# Side-chain edits in a nanobody against an archaeal DUF552 protein

The target, a DUF552 domain-containing protein from a Candidatus Aenigmatarchaeota archaeon: MALRDFLPRKKEEVGEEEIKVIDEERVKEEEKIKIKIEKLVKSEDVDKIIRFARQMVVIVKTQELQKKDFGYMQTLIEKLKRNCKQNKIDIVGTQDGYLILAPSFVEIARE

The starting nanobody: QVQLQESGGGLVQSGGSLRLSCAASRNFFGFGVMGWYRQAPGNQRELVASIFSGGSTNYVDSVKGRFTISRDIAENTVYLQMNSLNPEDTAVYYCKGFFWDEDDFGDYWGKGTQVTVSS

Computed backbone of the complex, before any changes:
Amino acid sequence: MALRDFLPRKKEEVGEEEIKVIDEERVKEEEKIKIKIEKLVKSEDVDKIIRFARQMVVIVKTQELQKKDFGYMQTLIEKLKRNCKQNKIDIVGTQDGYLILAPSFVEIARE
Amino acid sequence: QVQLQESGGGLVQSGGSLRLSCAASRNFFGFGVMGWYRQAPGNQRELVASIFSGGSTNYVDSVKGRFTISRDIAENTVYLQMNSLNPEDTAVYYCKGFFWDEDDFGDYWGKGTQVTVSS
């Protein structure tokens, strides 16, 4: 039983496939999915949030906005919603006053 | 589709009290804001009080200390307790909601309830 004969079987059997799997796992780990936490308080925040939400999941805190007036909150939420639609960004509200924004390659599972 | 229904309006003497109710056809206290608007003859509709899903409230200055907005989450209802009423409070009172409704924010108005305060 020569070392050469044993080595080709192991190489043929698992070598290149194991290296490829390891490389893909390392690439996937280096390309981690980002989640950004942002506040929505003023109109300028909408543009910033949308820029992030094209590329990553954004969790939006609205608690400070909820201390403003009714009309101001409605106006900003409607602006954000229009921009999400225009950019194929999915958006969902939570019971605690957070919005979750997801880019087109991320699905927000409902129910 | 969410529907808002006001009740509790009527005729009351100056200094009296009324409690308005706004019932929603389904639970909507997860995320958003509810409020009361009023419109007196010849005037624009104005915000009176609002309550956010997190519980914070806002009032127009003319009603602070006299009116209280509150909610009953289990009954899907918002209330406006109106004390120390005066003739200037005479108006149609409208419930309004702007809140997350399944997959989107909805913008809803009630039909209004008349409040008349006699001197």

The site combined a helical face, including the target's Q66, F70, M73, Q74, I77, E78 and K81, with neighboring strands and loops that carried I91 to L99. Residues are numbered sequentially along each chain, without an antibody numbering scheme. All structures and binding outcomes were computed, and none was tested by experiment. Each mutant was made from, and compared with, the best design so far, called the template.

## F52V

F52V, in CDR2, reduced predicted binding. The phenylalanine had rested against the target's Q66 and M73, and with valine no reliable pose emerged. The shorter side chain probably could not cover the same surface.

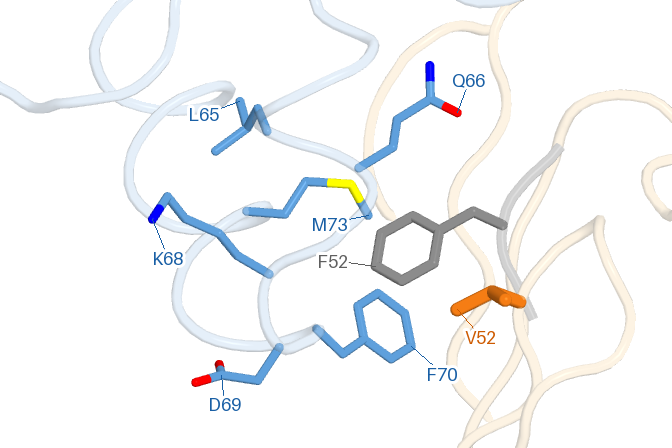
F52V beside target Q66 and M73, with the old side chain gray, the new one orange and target residues blue. Each close-up shows one of several predicted models, with close polar atoms joined by dashes; the text follows the consensus of the predictions, so the two can differ.

## F29R

With F29R, in CDR1, predicted binding was essentially unchanged. The phenylalanine had no consistent partner, and arginine only grazed the target's Q95, suggesting a tolerant position at the rim. The edit was not retained.

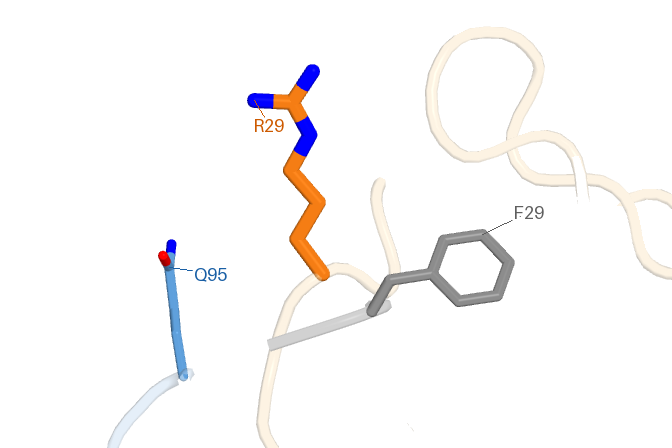
F29R and target Q95.

## G30N

The CDR1 mutant G30N was predicted to bind far more weakly. Glycine had lain lightly against the target's T94, Q95 and D96, whereas the mutant had no dependable pose. The loop may have needed glycine's small size or backbone freedom.

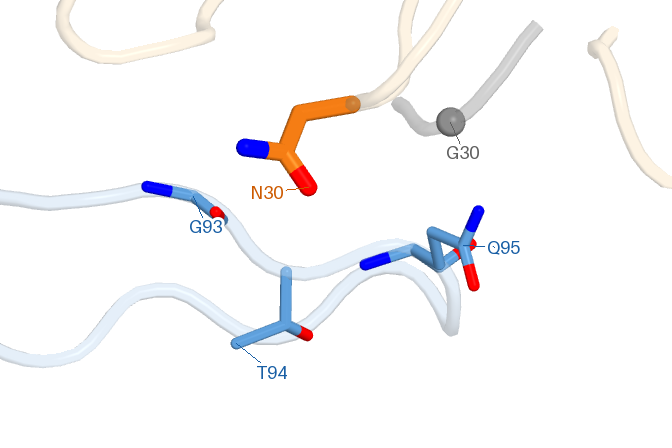
G30N overlaid on the template's pose, near target G93, T94 and Q95.

## G30N, F52I, G55V and G106D

Combining G30N, F52I, G55V and G106D greatly reduced predicted binding, and the complex could not be modelled with confidence. Binder G55 in CDR2 and G106 in CDR3 had made no lasting contacts. G30N had been damaging alone and could have sufficed, though losing the F52 ring may have contributed.

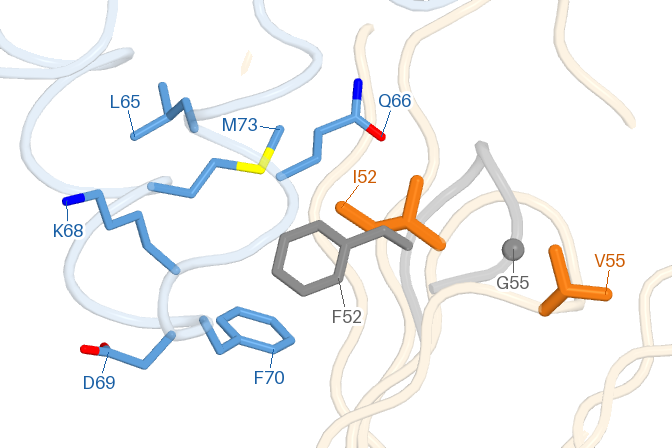
F52I and G55V overlaid on the template's pose, near target Q66, F70 and M73.

## F105W

F105W, in CDR3, improved predicted binding. Phenylalanine had packed against the target's I77 and L99. Tryptophan kept only I77, while the binder's framework residue Y37 gained contact with target F70. The larger ring may have adjusted how the nanobody sat, although the contacts gave no clear explanation. This mutant became the template.

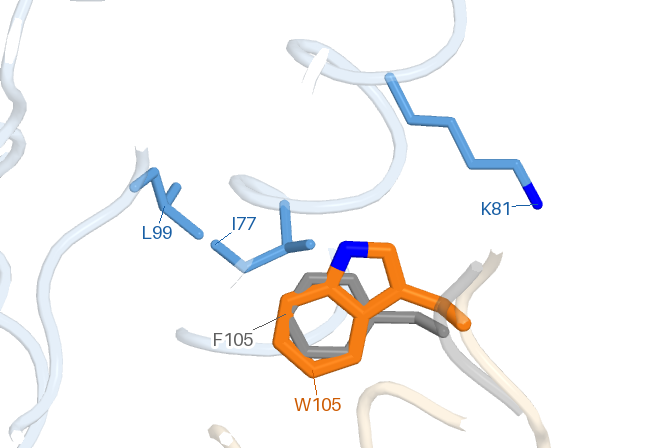
F105W with target I77, K81 and L99.

## F98Y

The predicted effect of F98Y, in CDR3, was strongly negative. The phenylalanine had lain across the target's F70, Q74, I77 and E78, and adding a hydroxyl left no credible pose. In this template, which carried W105, the extra polar group may have been hard to accommodate.

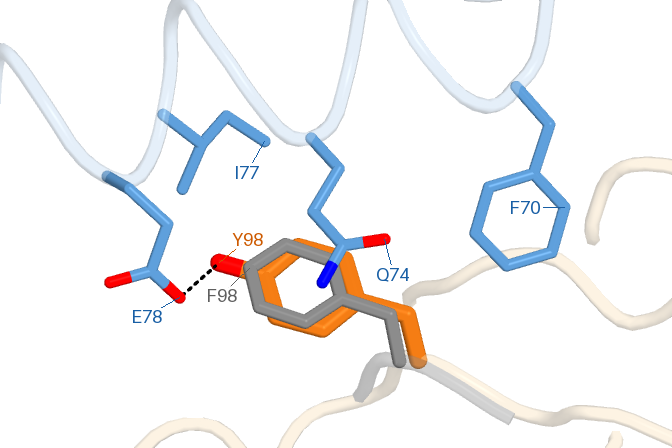
F98Y with target F70, Q74, I77 and E78.

## F29R, G54L, F98Y and W105F

A mutant carrying F29R, G54L, F98Y and W105F was predicted to bind better. In CDR2, where glycine had merely brushed the target, L54 packed against target Q63 and Q66 and hydrogen-bonded to Q66 through its backbone. Nearby, binder F52 gained contact with target K68 and D69. Binder Y98 covered the same residues as phenylalanine had and added a hydrogen bond to target E78. The restored F105 met target I77, K81 and L99, while R29 stayed marginal.

No single edit could be credited. Tyrosine at binder position 98 evidently depended on its context, perhaps on the smaller ring at 105. All four edits entered the template.

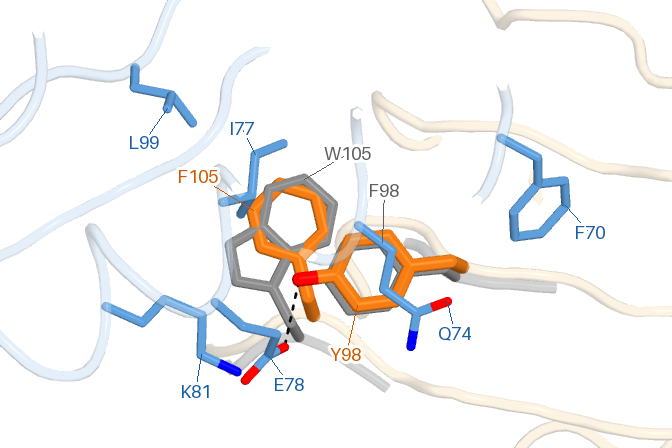
F98Y and W105F with target F70, Q74, I77, E78, K81 and L99.

## R29Y, G32H, V33Y and N58Q

Together, R29Y, G32H and V33Y in CDR1 and N58Q in CDR2 sharply reduced predicted binding. No reliable pose remained. Binder V33 had packed against target F70 and M73, with G32 just touching Q66 and M73. Two new rings there plausibly crowded the helix, but the edits were not separated.

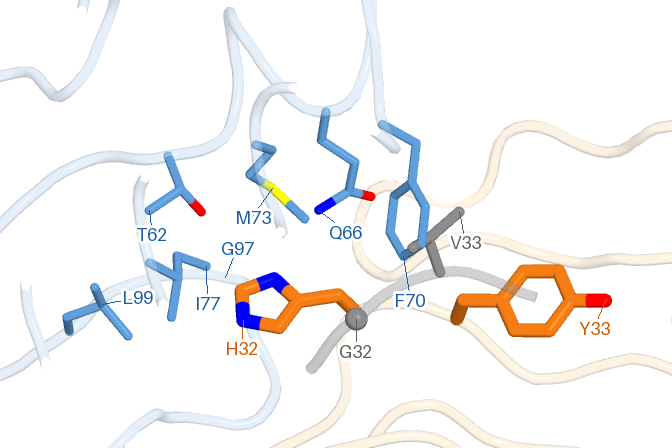
G32H and V33Y near target Q66, F70 and M73.

## F99I

The CDR3 mutant F99I was predicted to bind worse. Neither side chain consistently touched the target, so the contacts did not explain the loss. The ring may have supported the shape of the binder's own loop.

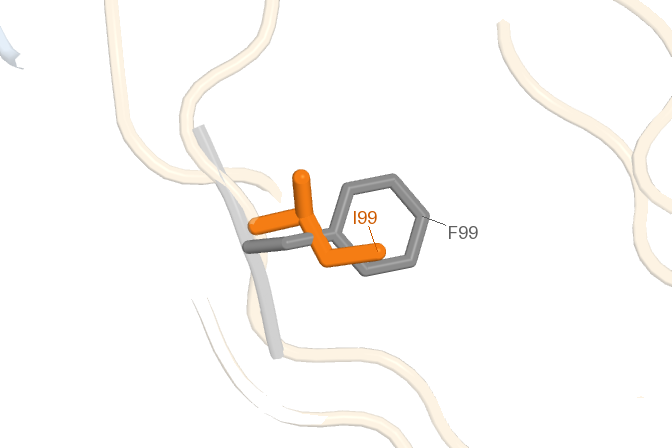
F99I, with no target residue close enough to be drawn.

## S50E, F52T, S53T and Y98F

Predicted binding fell steeply with S50E, F52T, S53T and Y98F, and the pose became uncertain. The edits put a charge where binder S50 had met target F70, removed the F52 ring, and altered S53, a hydrogen-bond partner of target Q66. They also removed the hydroxyl that had bonded to target E78. Any of these could have mattered.

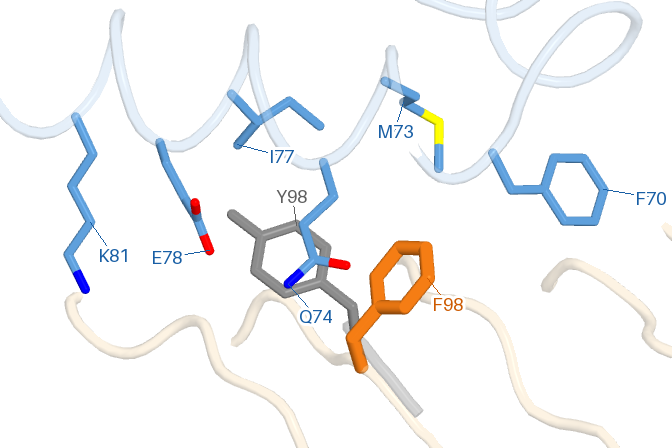
Y98F among target residues including F70, Q74, I77 and E78.

## Y98T

Y98T on its own was predicted to bind much more weakly, and gave no trustworthy pose. Threonine retained a hydroxyl but was probably too short to span the target's helix from F70 to E78, as tyrosine had.

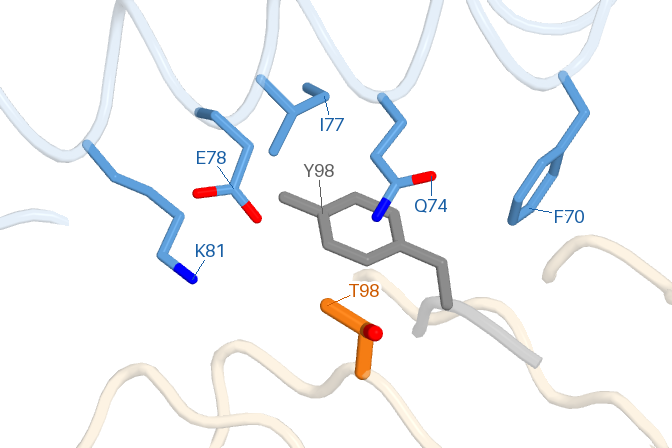
Y98T with target F70, Q74, I77, E78 and K81.

## L54D

L54D had a large negative effect on predicted binding. Aspartate gave up leucine's contacts with target Q63 and Q66 and formed a salt bridge with K67. The pose shifted, and binder V33 lost target M73 while F31 lost Q66. The new charge pair apparently did not repay the lost packing.

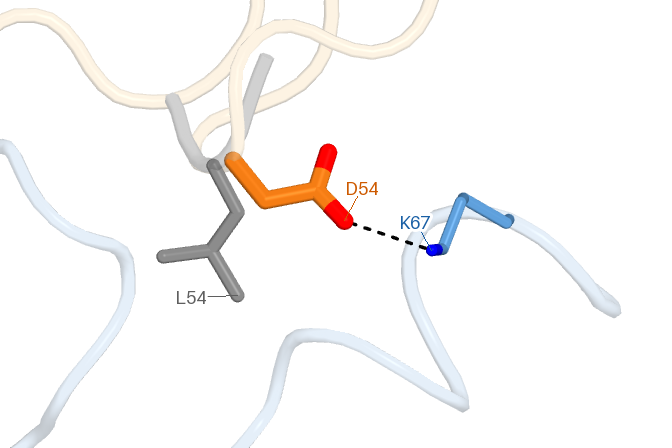
L54D and target K67, with the template overlaid on the mutant's pose.

## G32P

With G32P, predicted binding was greatly reduced. Proline still grazed target M73, but the adjacent binder F31 lost target T62, Q66 and M73. New CDR3 contacts with target L99 and R110 did not compensate. Proline's constrained backbone probably displaced its neighbor.

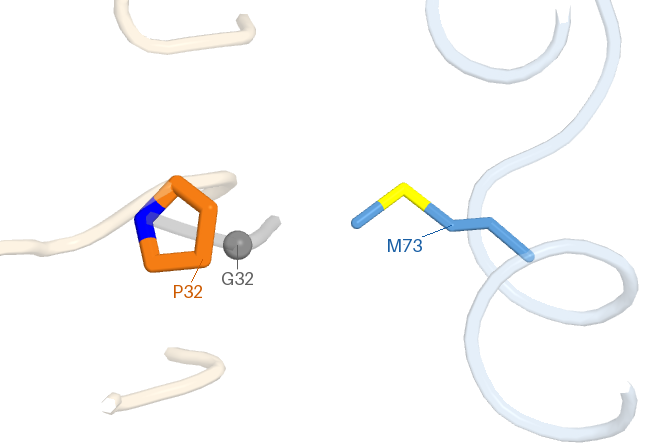
G32P and target M73.

## L54A

The L54A mutant was predicted to bind more weakly. Alanine scarcely reached target Q66, the Q63 packing and backbone hydrogen bond disappeared, and binder F52 lost target K68. This supported a real contribution from the leucine side chain.

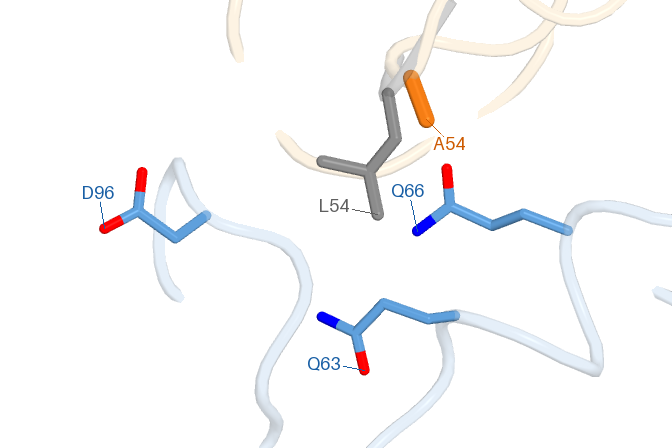
L54A with target Q63, Q66 and D96.

## F31V, G32Y, L54F and G97M

The combination of F31V, G32Y, L54F and the CDR3 edit G97M was predicted to bind far worse. The nanobody shifted, with V31, Y32 and F54 all lying by target Q95 and M97 finding no steady partner. The broad packing of binder F31 was gone, and binder L47 and S50 left target F70. Bulk at position 32 may have forced the move, though no edit was isolated.

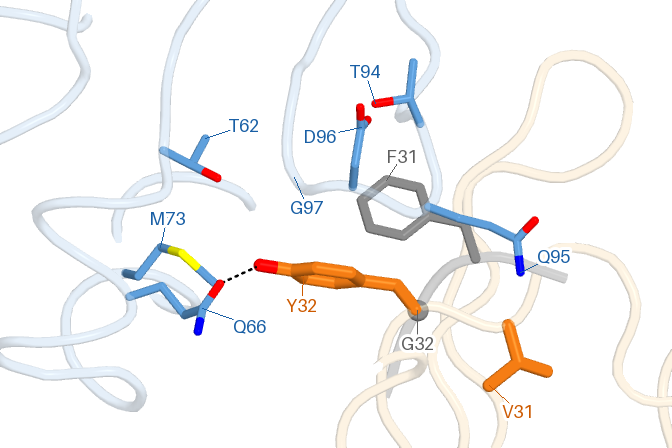
F31V and G32Y near target Q95 and G97, with the template overlaid on the mutant's pose.

## F31L

F31L, in CDR1, improved predicted binding. Leucine kept phenylalanine's contacts with target T62, M73, G97 and L99 but not those with Q66 and I77. The contacts alone did not explain the gain, though a smaller, flexible hydrophobic group may have fitted more comfortably between helix and strand. The edit was carried forward.

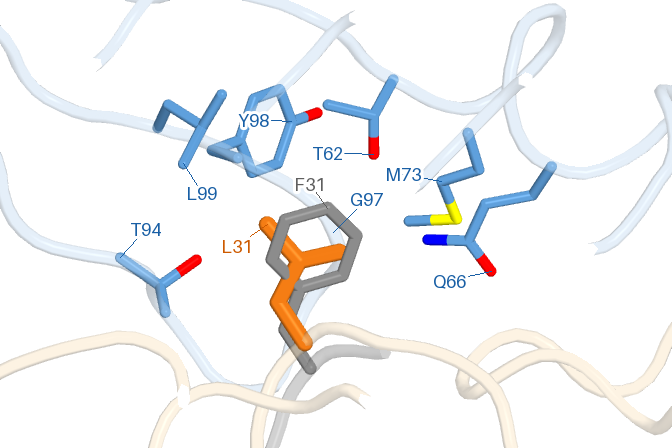
F31L with target residues including T62, M73, G97 and L99.

## G35E, S56L, Y98Q and F105R

The predicted effect of G35E, S56L, Y98Q and F105R together was strongly negative, with no dependable pose. Glutamate brought a charge near target F70, and both CDR3 rings that had covered target I77 gave way to polar side chains. Leucine also lacked the hydroxyl with which binder S56 could bond to the backbone of target Q66. The share of each edit remained unknown.

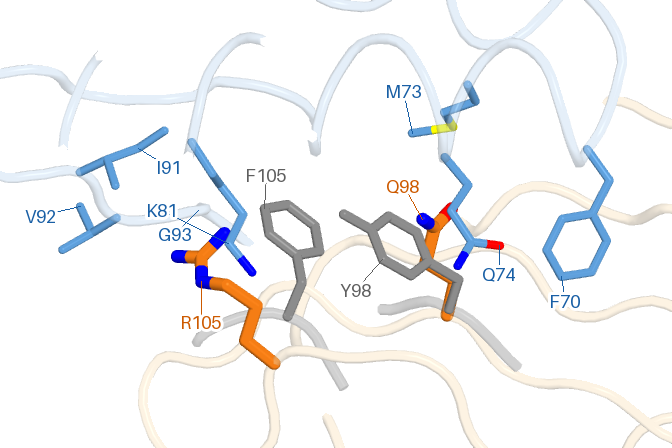
Y98Q and F105R overlaid on the template's pose, near target F70, Q74 and K81.

## What the predictions favored

The best design overall was the F31L mutant, which differed from the start by F29R, F31L, G54L and F98Y. It had a confidently modelled interface and was predicted to bind far better than the starting nanobody.

Its sequence: QVQLQESGGGLVQSGGSLRLSCAASRNFRGLGVMGWYRQAPGNQRELVASIFSLGSTNYVDSVKGRFTISRDIAENTVYLQMNSLNPEDTAVYYCKGYFWDEDDFGDYWGKGTQVTVSS

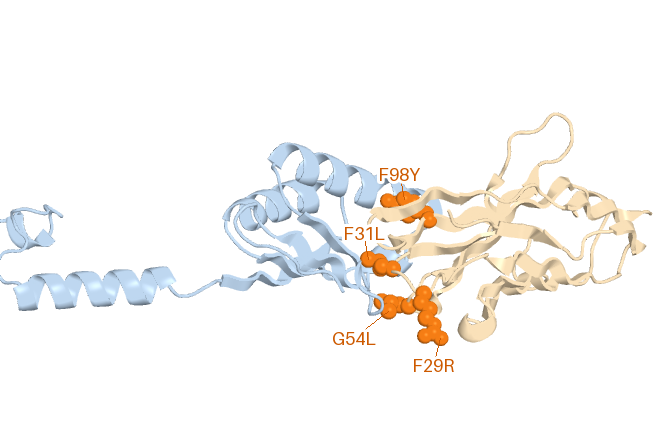
The final complex, with the target pale blue, the binder pale orange and the side chains that differ from the start as orange spheres.

The predictions favored hydrophobic cover for the target's F70, M73, I77 and L99. On the binder, that meant leucine at 31 and aromatic rings at 52, 98 and 105, with V33, Y37, L47 and S50 gathered around target F70. Leucine at 54 suited target Q63 and Q66 better than alanine or aspartate did. Tyrosine at 98 could reach target E78, but it was favored only in designs that also carried R29, L54 and F105.

Other modelled contacts persisted without being tested singly. Binder W100 lay on the target's I91 to G93 strand, S53 and S56 bonded to target Q66, D107 bonded to target Q74, and D104 paired with target K81.

Binder position 29 tolerated arginine, whereas the predictions favored keeping glycine at 30 and 32 and phenylalanine at 99. They argued against crowding or stiffening CDR1, replacing the rings at 52 and 98 with short side chains, and trading close packing for a salt bridge.